Engineer: The target is a SPOR domain-containing protein from Brevundimonas: PAREPARTAARAPAGRWAVQVGAFRDEKVANDWLTELNRRFRTQFAAAERNVQTAGDWYRSRFTGLTETGAKSACEALAERRVTCMVIGPD

The starting antibody Fv, numbered sequentially along each chain, is: VH: EVQLQQSGVELVRAGSSVKMSCKASGYTFTNSESNWVKQRPGQGLEWIGYNYPGNGNIAYNEKFKGKTTLTVDKSSSTAYMQLRSLTSEDSAVYFCARLNKDRTGGYLDYWGQGTTLTVSS VL: DIQMTQIPSSLSASLGDRVSISCRASQDVYSLLNWYQQKPDGTIKLLIYFTRLLQSGVPSRFSGSGSGTDYSLTISNLEQEDIATYFCQQSESNPWTFGGGTKLEIK

The predicted pose of the binder on its target:
């Protein structure tokens, strides 16, 4: 049967949750932080997208597209290594 | 202004214990870790551990685990470090230092002036 | 434990000079590398965090660079107040560890 979900439908959405892992005054630094964390925490962020959200004079470093469980477990892993992490719901 | 005011010079006998303090002001004490660092005369810096009053987490450098006890008093915004079974190897300056307020990147942004401990035989 | 090797251990320079201090980690620290200044009176302050970001109040003649295991601190236009010992420190993993220090003197 053509229960072929990957061809006619887009891949299932990863999720609508995110984590914020930093905020910086410099956009390049905000991106560099995400790059380093993605390398460091590959398992937690393999399916996530990296986004820098502009908020006034700040550039917020975020991993987006996570499930609720994925976001919470990622922040637990980061906290174990003393890395700041804030779970962001879908709002 | 952020300040970390440490207790004064300690002269103690070998084998005894000492408890030194680090009083914080100018920030919300429960939002930051209090970290402790040892410096022997003419030598580098060794991280001892931290106490995070926001969630009660404490961690020690394994080297210091049997030697030190870290506590806090939230009502007075004061961090404490107790050293037990003192030897001459414990003679050093001990610093407290605050983990950065926003907890990004992990760095010690404000330091106390240090407490000098001298252990005599 | 991550070992931090700092070179040189001491250095003598003239006012106005540009100097650089090297810091090498025994493994990747993912740019979680900080620099501290200890003045002759023993007081310590943060200069640079996350390899290159200046702490508030630190003059722009201080700069940091590097990635992976190799990092450096550069002081341009050296001033008398820069007489101090400088330490690198990694915050990637516990225990946090420091370099052995670089004592800077003005000749």
């Amino acid at each position: 049967p053509a229960r072929e979900p990957a061809r006619t439908a887009a891949r299932a959405p990863a999720g609508r949750w995110a984590v914020q892992v930093g905020a910086f005054r410099d956009e390049k630094v905000a991106n560099d932080w995400l790059t380093e964390l993605n390398r460091r925490f590959r398992t937690q962020f393999a399916a996530a997208e990296r986004n820098v959200q502009t908020a006034g004079d700040w550039y917020r470093s975020r991993f987006t597209g996570l499930t609720e469980t994925g976001a919470k477990s990622a922040c637990e892993a980061l906290a174990e290594r003393r890395v700041t992490c804030m779970v962001i719901g879908p709002d | 202004e952020v300040q970390l005011q440490q207790s004064g010079v300690e002269l103690v006998r070998a084998g005894s214990s000492v408890k030194m303090s680090c009083k914080a002001s100018g920030y919300t004490f429960t939002n930051s870790e209090s970290n402790w660092v040892k410096q022997r005369p003419g030598q580098g810096l060794e991280w001892i551990g931290y106490n995070y009053p926001g969630n009660g987490n404490i961690a020690y450098n394994e080297k210091f685990k049997g030697k030190t006890t870290l506590t806090v008093d939230k009502s007075s915004s004061t961090a404490y470090m107790q050293l037990r079974s003192l030897t001459s190897e414990d003679s050093a300056v001990y610093f407290c230092a605050r983990l950065n307020k926003d907890r990004t990147g992990g760095y010690l942004d404000y330091w106390g002036q240090g407490t000098t401990l001298t252990v005599s035989s | 434990d991550i070992q931090m090797t700092q070179i040189p251990s001491s250095l003598s320079a003239s006012l106005g000079d540009r100097v650089s201090i090297s810091c090498r980690a025994s493994q990747d620290v993912y740019s979680l590398l900080n620099w501290y200044q200890q003045k002759p009176d023993g007081t310590i302050k943060l200069l640079i965090y996350f390899t290159r970001l200046l702490q508030s109040g630190v003059p722009s003649r201080f700069s940091g660079s590097g990635s992976g295991t190799d990092y450096s601190l550069t002081i341009s236009n050296l001033e008398q107040e820069d007489i101090a010992t400088y330490f690198c420190q990694q915050s990637e993993s516990n225990p946090w560890t420091f370099g052995g220090g670089t004592k800077l003197e003005i000749k």

Analyst: Every structure and binding outcome here is computed rather than measured.

Engineer: The first design changes VL arginine 52 to tyrosine and VL asparagine 94 to aspartate. What do the originals touch?

Analyst: Arg52, in CDR-L2, pairs with target Asp32 but sits near target Lys28, another positive charge. Asn94, in CDR-L3, hydrogen-bonds to target Arg82. Predicted binding is greatly improved, and this design becomes the template. Tyr52 packs on target Val29 and hydrogen-bonds to Asp32, while Asp94 forms a salt bridge with Arg82. Relieving repulsion and adding a charge pair may both help.

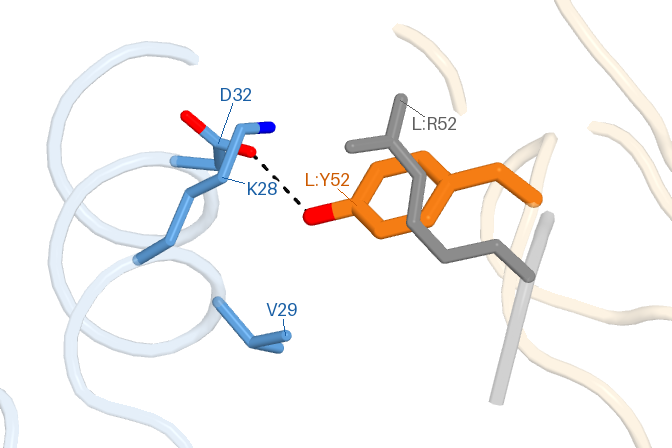
VL arginine 52 to tyrosine beside target Lys28, Val29 and Asp32, with the old side chain gray, the new orange and target residues blue. Throughout, dashed lines are the polar contacts of just the one model drawn; the discussion ignores those that don't recur across predictions.

Engineer: What about VH arginine 103 to isoleucine with VL serine 31 to isoleucine?

Analyst: Arg103, in CDR-H3, shares a backbone hydrogen bond with target Thr84; Ser31, in CDR-L1, hydrogen-bonds to target Glu36. The design scores far below the template. Ile103 reaches target Phe24 and Ile31 meets target Trp33 and Glu36, but the pose shifts and other packing is lost. Depriving Glu36 of a polar partner may contribute.

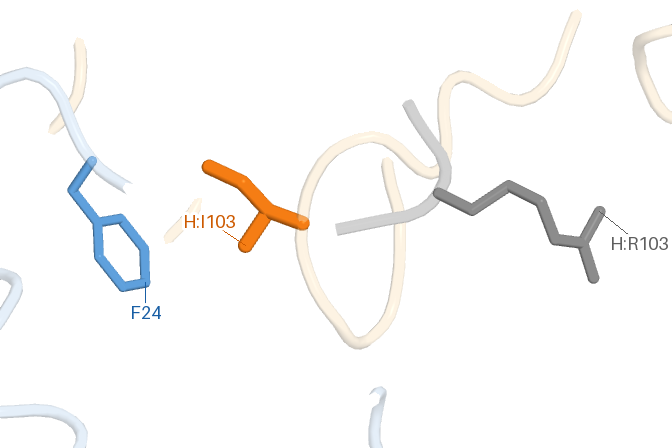
VH arginine 103 to isoleucine near target Phe24, with the old binder overlaid on the new pose.

Engineer: And VH aspartate 102 to histidine with VL tyrosine 52 to valine?

Analyst: Asp102 only grazes target Thr84, while Tyr52 contacts target Val29 and Asp32. This is a much poorer predicted binder, with no reliable pose. Valine is short and cannot hydrogen-bond to Asp32, a plausible but unisolated cause.

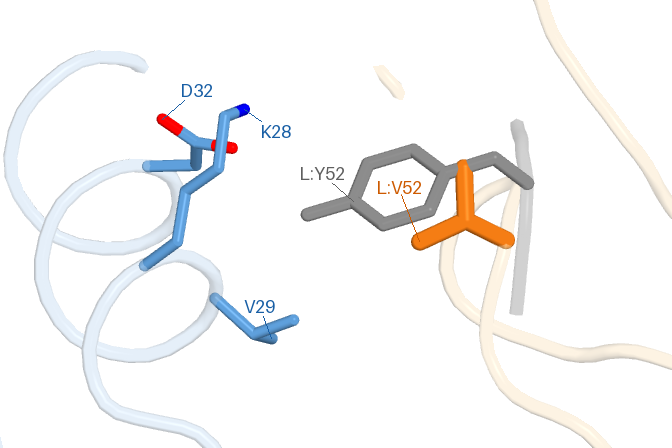
VL tyrosine 52 to valine, with target Lys28, Val29 and Asp32.

Engineer: How about VH tyrosine 50 to glutamine and VH glycine 105 to leucine?

Analyst: Tyr50, in CDR-H2, rests on target Arg82; Gly105, in CDR-H3, hardly reaches target Trp33. The design is expected to be a stronger binder and becomes the template. Leu105 packs against target Phe24 and Trp33. Covering those rings probably outweighs the losses, which include most contact at VH 50 and the salt bridge from VH Glu33 to Arg82.

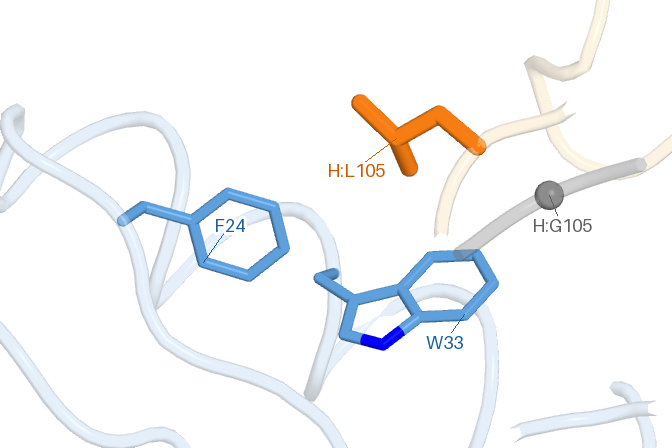
VH glycine 105 to leucine, with target Phe24 and Trp33.

Engineer: Suppose we change VH glutamine 50 to tyrosine and VH glycine 106 to glutamine?

Analyst: Gln50 just brushes target Arg82, and Gly106 has no stable contact. Predicted binding is improved, so both replacements enter the template. The restored Tyr50 packs on Arg82, Gln106 hydrogen-bonds to its backbone, and the VH Glu33 salt bridge returns. Surrounding that arginine more fully likely helps.

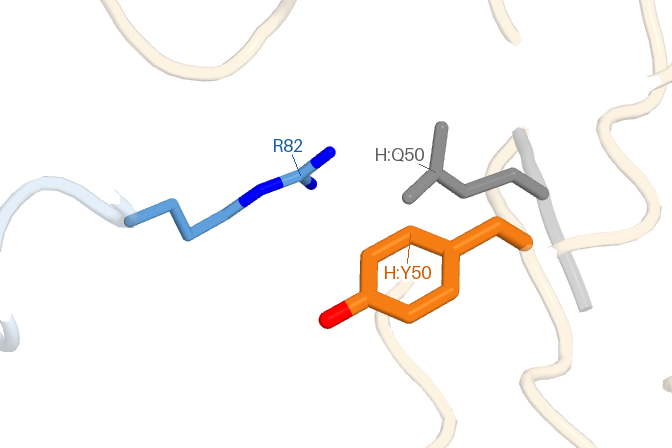
VH glutamine 50 to tyrosine, with target Arg82.

Engineer: What follows from VH glutamate 33 to glycine and VL leucine 32 to phenylalanine?

Analyst: Glu33, in CDR-H1, pairs with target Arg82; Leu32, in CDR-L1, lies against target Trp33. The design is predicted to bind much more weakly. Gly33 makes no lasting contact. Phe32 keeps Trp33 and adds target Arg40, but VL Phe50 loses target Val29. The missing charge or the bulkier ring could be responsible.

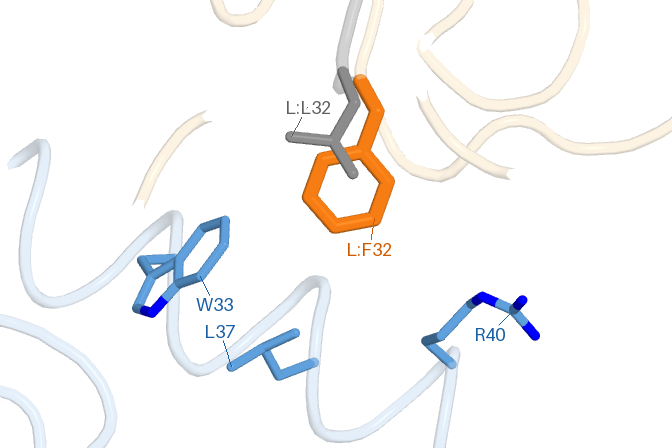
VL leucine 32 to phenylalanine, with target Trp33, Leu37 and Arg40.

Engineer: Consider VH tyrosine 50 to lysine with VL leucine 53 to arginine.

Analyst: Tyr50 packs on target Arg82, and Leu53 on target Val29. Predicted binding is essentially unchanged, and the template stays. Arg53 keeps Val29 and gains a salt bridge to target Asp26. Lys50 puts positive charge beside Arg82, which loses its bonds to VH Glu33 and Gln106. Gain and loss may cancel.

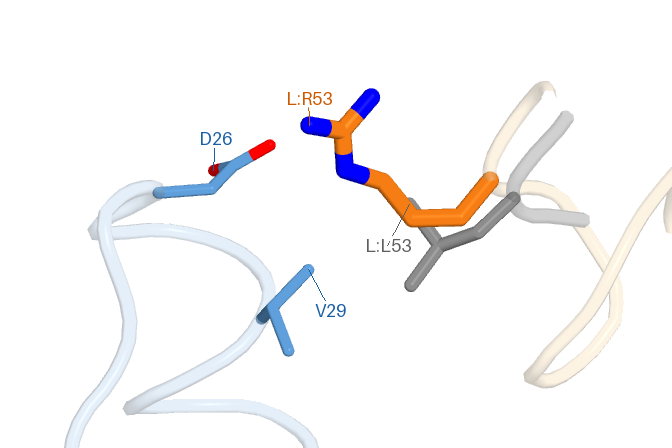
VL leucine 53 to arginine, with target Asp26 and Val29.

Engineer: And VH arginine 103 to leucine with VL serine 31 to arginine?

Analyst: Arg103 now scarcely touches target Thr84; Ser31 hydrogen-bonds to target Glu36. The design scores about level with the template, which is retained. Leu103 is equally peripheral. Arg31 forms salt bridges with target Asp32 and Glu36, perhaps offset by its closeness to target Lys28 and by VL Asp28 nearing Glu36.

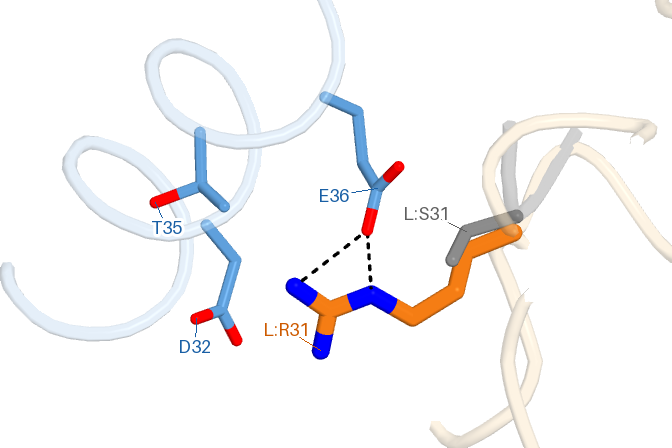
VL serine 31 to arginine, with target Asp32, Thr35 and Glu36.

Engineer: What about VL leucine 32 to arginine and VL tyrosine 52 to phenylalanine?

Analyst: Leu32 contacts target Trp33, and Tyr52 hydrogen-bonds to target Asp32. Predicted binding is sharply reduced. Phe52 packs on target Val29 but has no hydroxyl for Asp32. Arg32 still meets Trp33, while VL Glu92 loses its backbone hydrogen bond to target Arg40 and its salt bridge to target Arg81. Added positive charge may suit this arginine-rich patch poorly.

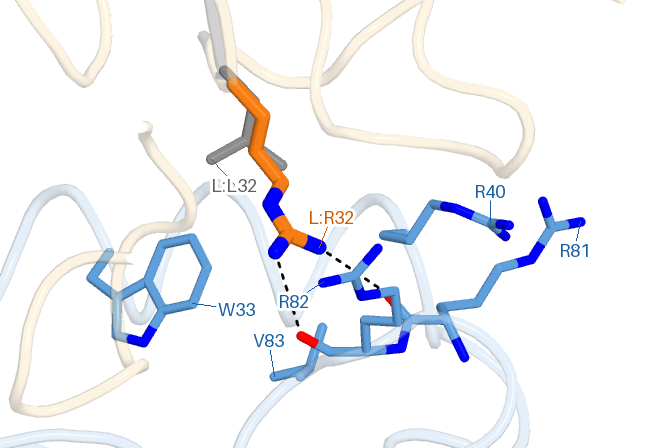
VL leucine 32 to arginine, with target Trp33, Arg40, Arg81 and Arg82.

Engineer: How do VL leucine 32 to isoleucine and VL tyrosine 52 to isoleucine fare?

Analyst: The same contacts with target Trp33 and Asp32 are at stake. The design is expected to be a far weaker binder. Ile32 preserves the Trp33 packing, whereas Ile52 has no consistent partner. That points toward VL 52, though isoleucine's different branching at VL 32 could also matter.

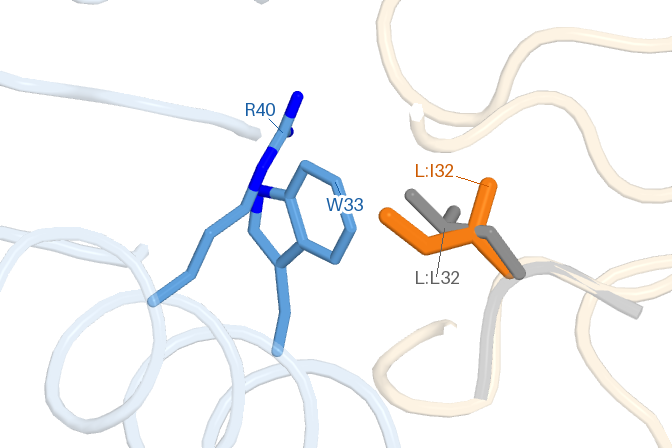
VL leucine 32 to isoleucine, with target Trp33 and Arg40.

Engineer: And VL aspartate 28 to threonine with VL tyrosine 52 to isoleucine?

Analyst: Asp28, in CDR-L1, forms a salt bridge with target Arg39; Tyr52 bonds to target Asp32. This scores far below the template, and no dependable pose emerges. Removing two polar anchors together is a plausible explanation.

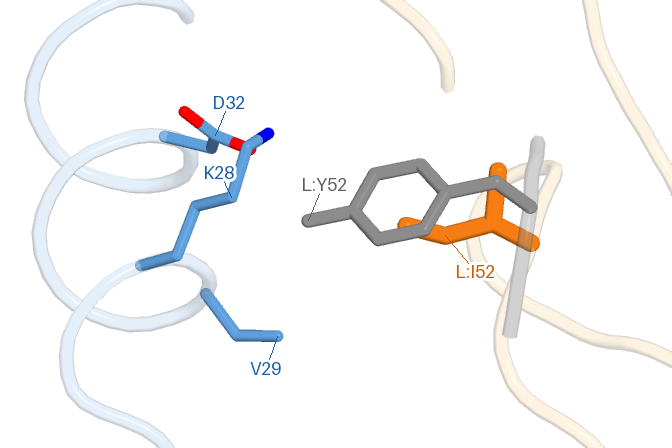
VL tyrosine 52 to isoleucine, with target Lys28, Val29 and Asp32.

Engineer: What happens with VH glutamate 33 to glutamine and VL phenylalanine 50 to arginine?

Analyst: Glu33 pairs with target Arg82; Phe50, in CDR-L2, spans target Val29, Asp32 and Trp33. The result is a much poorer predicted binder. Gln33 holds no contact, and Arg50 trades broad packing for a hydrogen bond to the backbone of Asp32. Earlier designs tolerate losing the Glu33 bridge, so the missing ring may matter more.

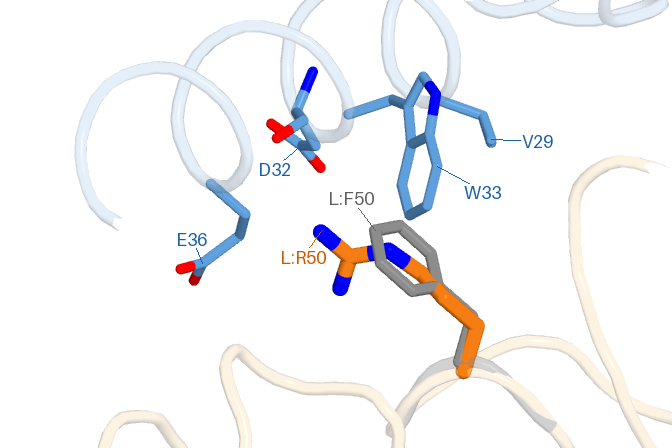
VL phenylalanine 50 to arginine, with target Val29, Asp32, Trp33 and Glu36.

Engineer: Take VH leucine 105 to isoleucine with VL tyrosine 30 to isoleucine.

Analyst: Leu105 covers target Phe24 and Trp33; Tyr30, in CDR-L1, lies across target Glu36, Arg39 and Arg40. Predicted binding is greatly reduced. Ile105 keeps both partners, but Ile30 misses Arg39, and VL Glu92 loses its backbone hydrogen bond to Arg40. A broad ring probably covers those long side chains better.

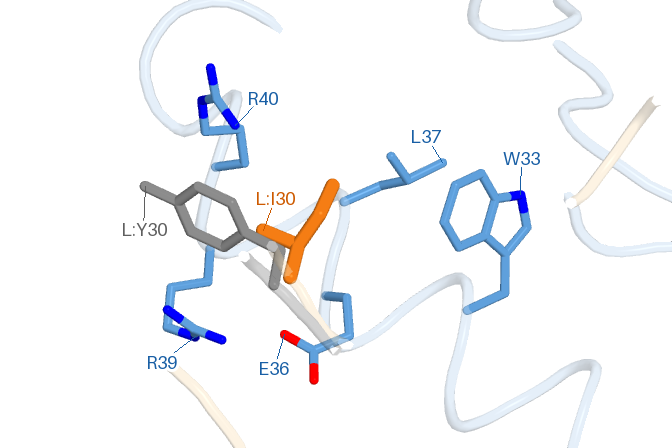
VL tyrosine 30 to isoleucine, with target Glu36, Arg39 and Arg40.

Engineer: How about VH glutamate 33 to tyrosine and VL tyrosine 52 to tryptophan?

Analyst: The originals bond to target Arg82 and Asp32, respectively. The design is predicted to bind more weakly, though the drop is less severe. Tyr33 finds no steady partner, and Trp52 packs on target Lys28 and Val29 without the hydrogen bond. That packing may partly compensate for the lost polar contacts.

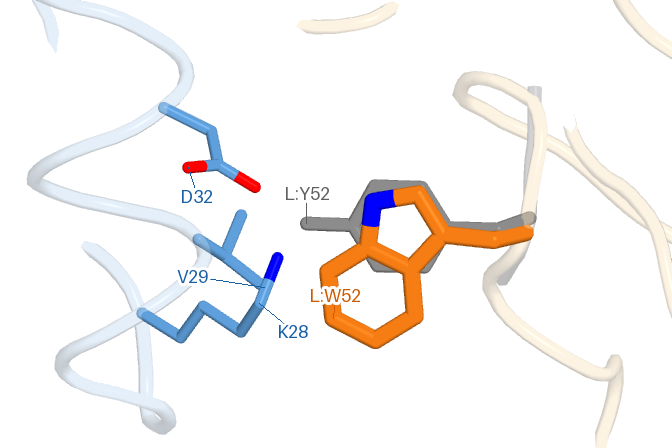
VL tyrosine 52 to tryptophan, with target Lys28, Val29 and Asp32.

Engineer: And VH leucine 105 to glutamate with VL tyrosine 30 to serine?

Analyst: Leu105 sits on target Phe24 and Trp33, and Tyr30 on target Glu36, Arg39 and Arg40. The design is expected to be a much weaker binder, and its pose is uncertain. Glutamate likely suits the aromatic patch poorly, and serine offers little packing surface.

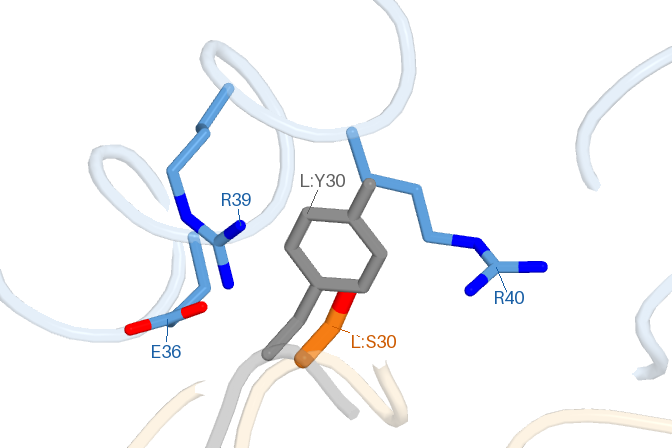
VL tyrosine 30 to serine, with target Glu36, Arg39 and Arg40.

Engineer: Which design is best overall?

Analyst: The fifth, a far better predicted binder than the start, with a confidently modelled interface. It carries VL Tyr52 and Asp94 plus VH Leu105 and Gln106: VH: EVQLQQSGVELVRAGSSVKMSCKASGYTFTNSESNWVKQRPGQGLEWIGYNYPGNGNIAYNEKFKGKTTLTVDKSSSTAYMQLRSLTSEDSAVYFCARLNKDRTLQYLDYWGQGTTLTVSS VL: DIQMTQIPSSLSASLGDRVSISCRASQDVYSLLNWYQQKPDGTIKLLIYFTYLLQSGVPSRFSGSGSGTDYSLTISNLEQEDIATYFCQQSESDPWTFGGGTKLEIK

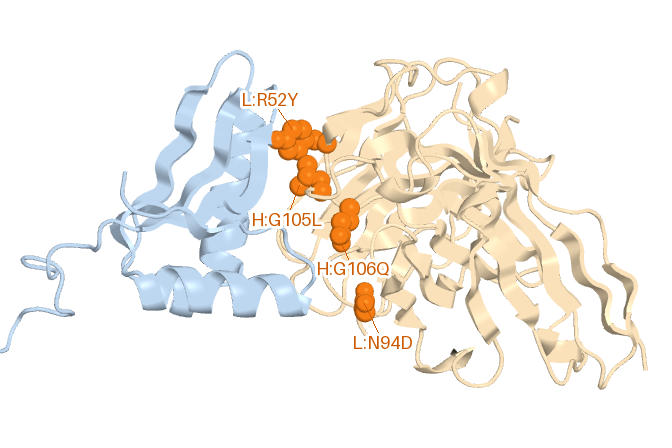
The final complex, target pale blue and binder pale orange, with side chains that differ from the start as orange spheres.

Engineer: What does this target want from a binder?

Analyst: Replacements come in pairs, so individual roles are inferred. The predictions favor hydrophobic cover for target Phe24, Val29 and Trp33, supplied by VH Leu105 and VL Leu32, Phe50 and Leu53. They favor tyrosine at VL 30 across target Glu36, Arg39 and Arg40, tyrosine at VL 52 bonding to target Asp32, and a hydrogen-bond donor at VL 31.

The target's arginines suit acidic partners: VL Asp28 for Arg39, VL Glu92 for Arg40 and Arg81, and VL Asp94 and VH Glu33 for Arg82, supported by VH Tyr50 and Gln106.

The predictions argue against shrinking the VL aromatics, dropping the Tyr52 hydroxyl, or putting charge against Trp33. Extra salt bridges bring no evident gain in designs that also place like charges together.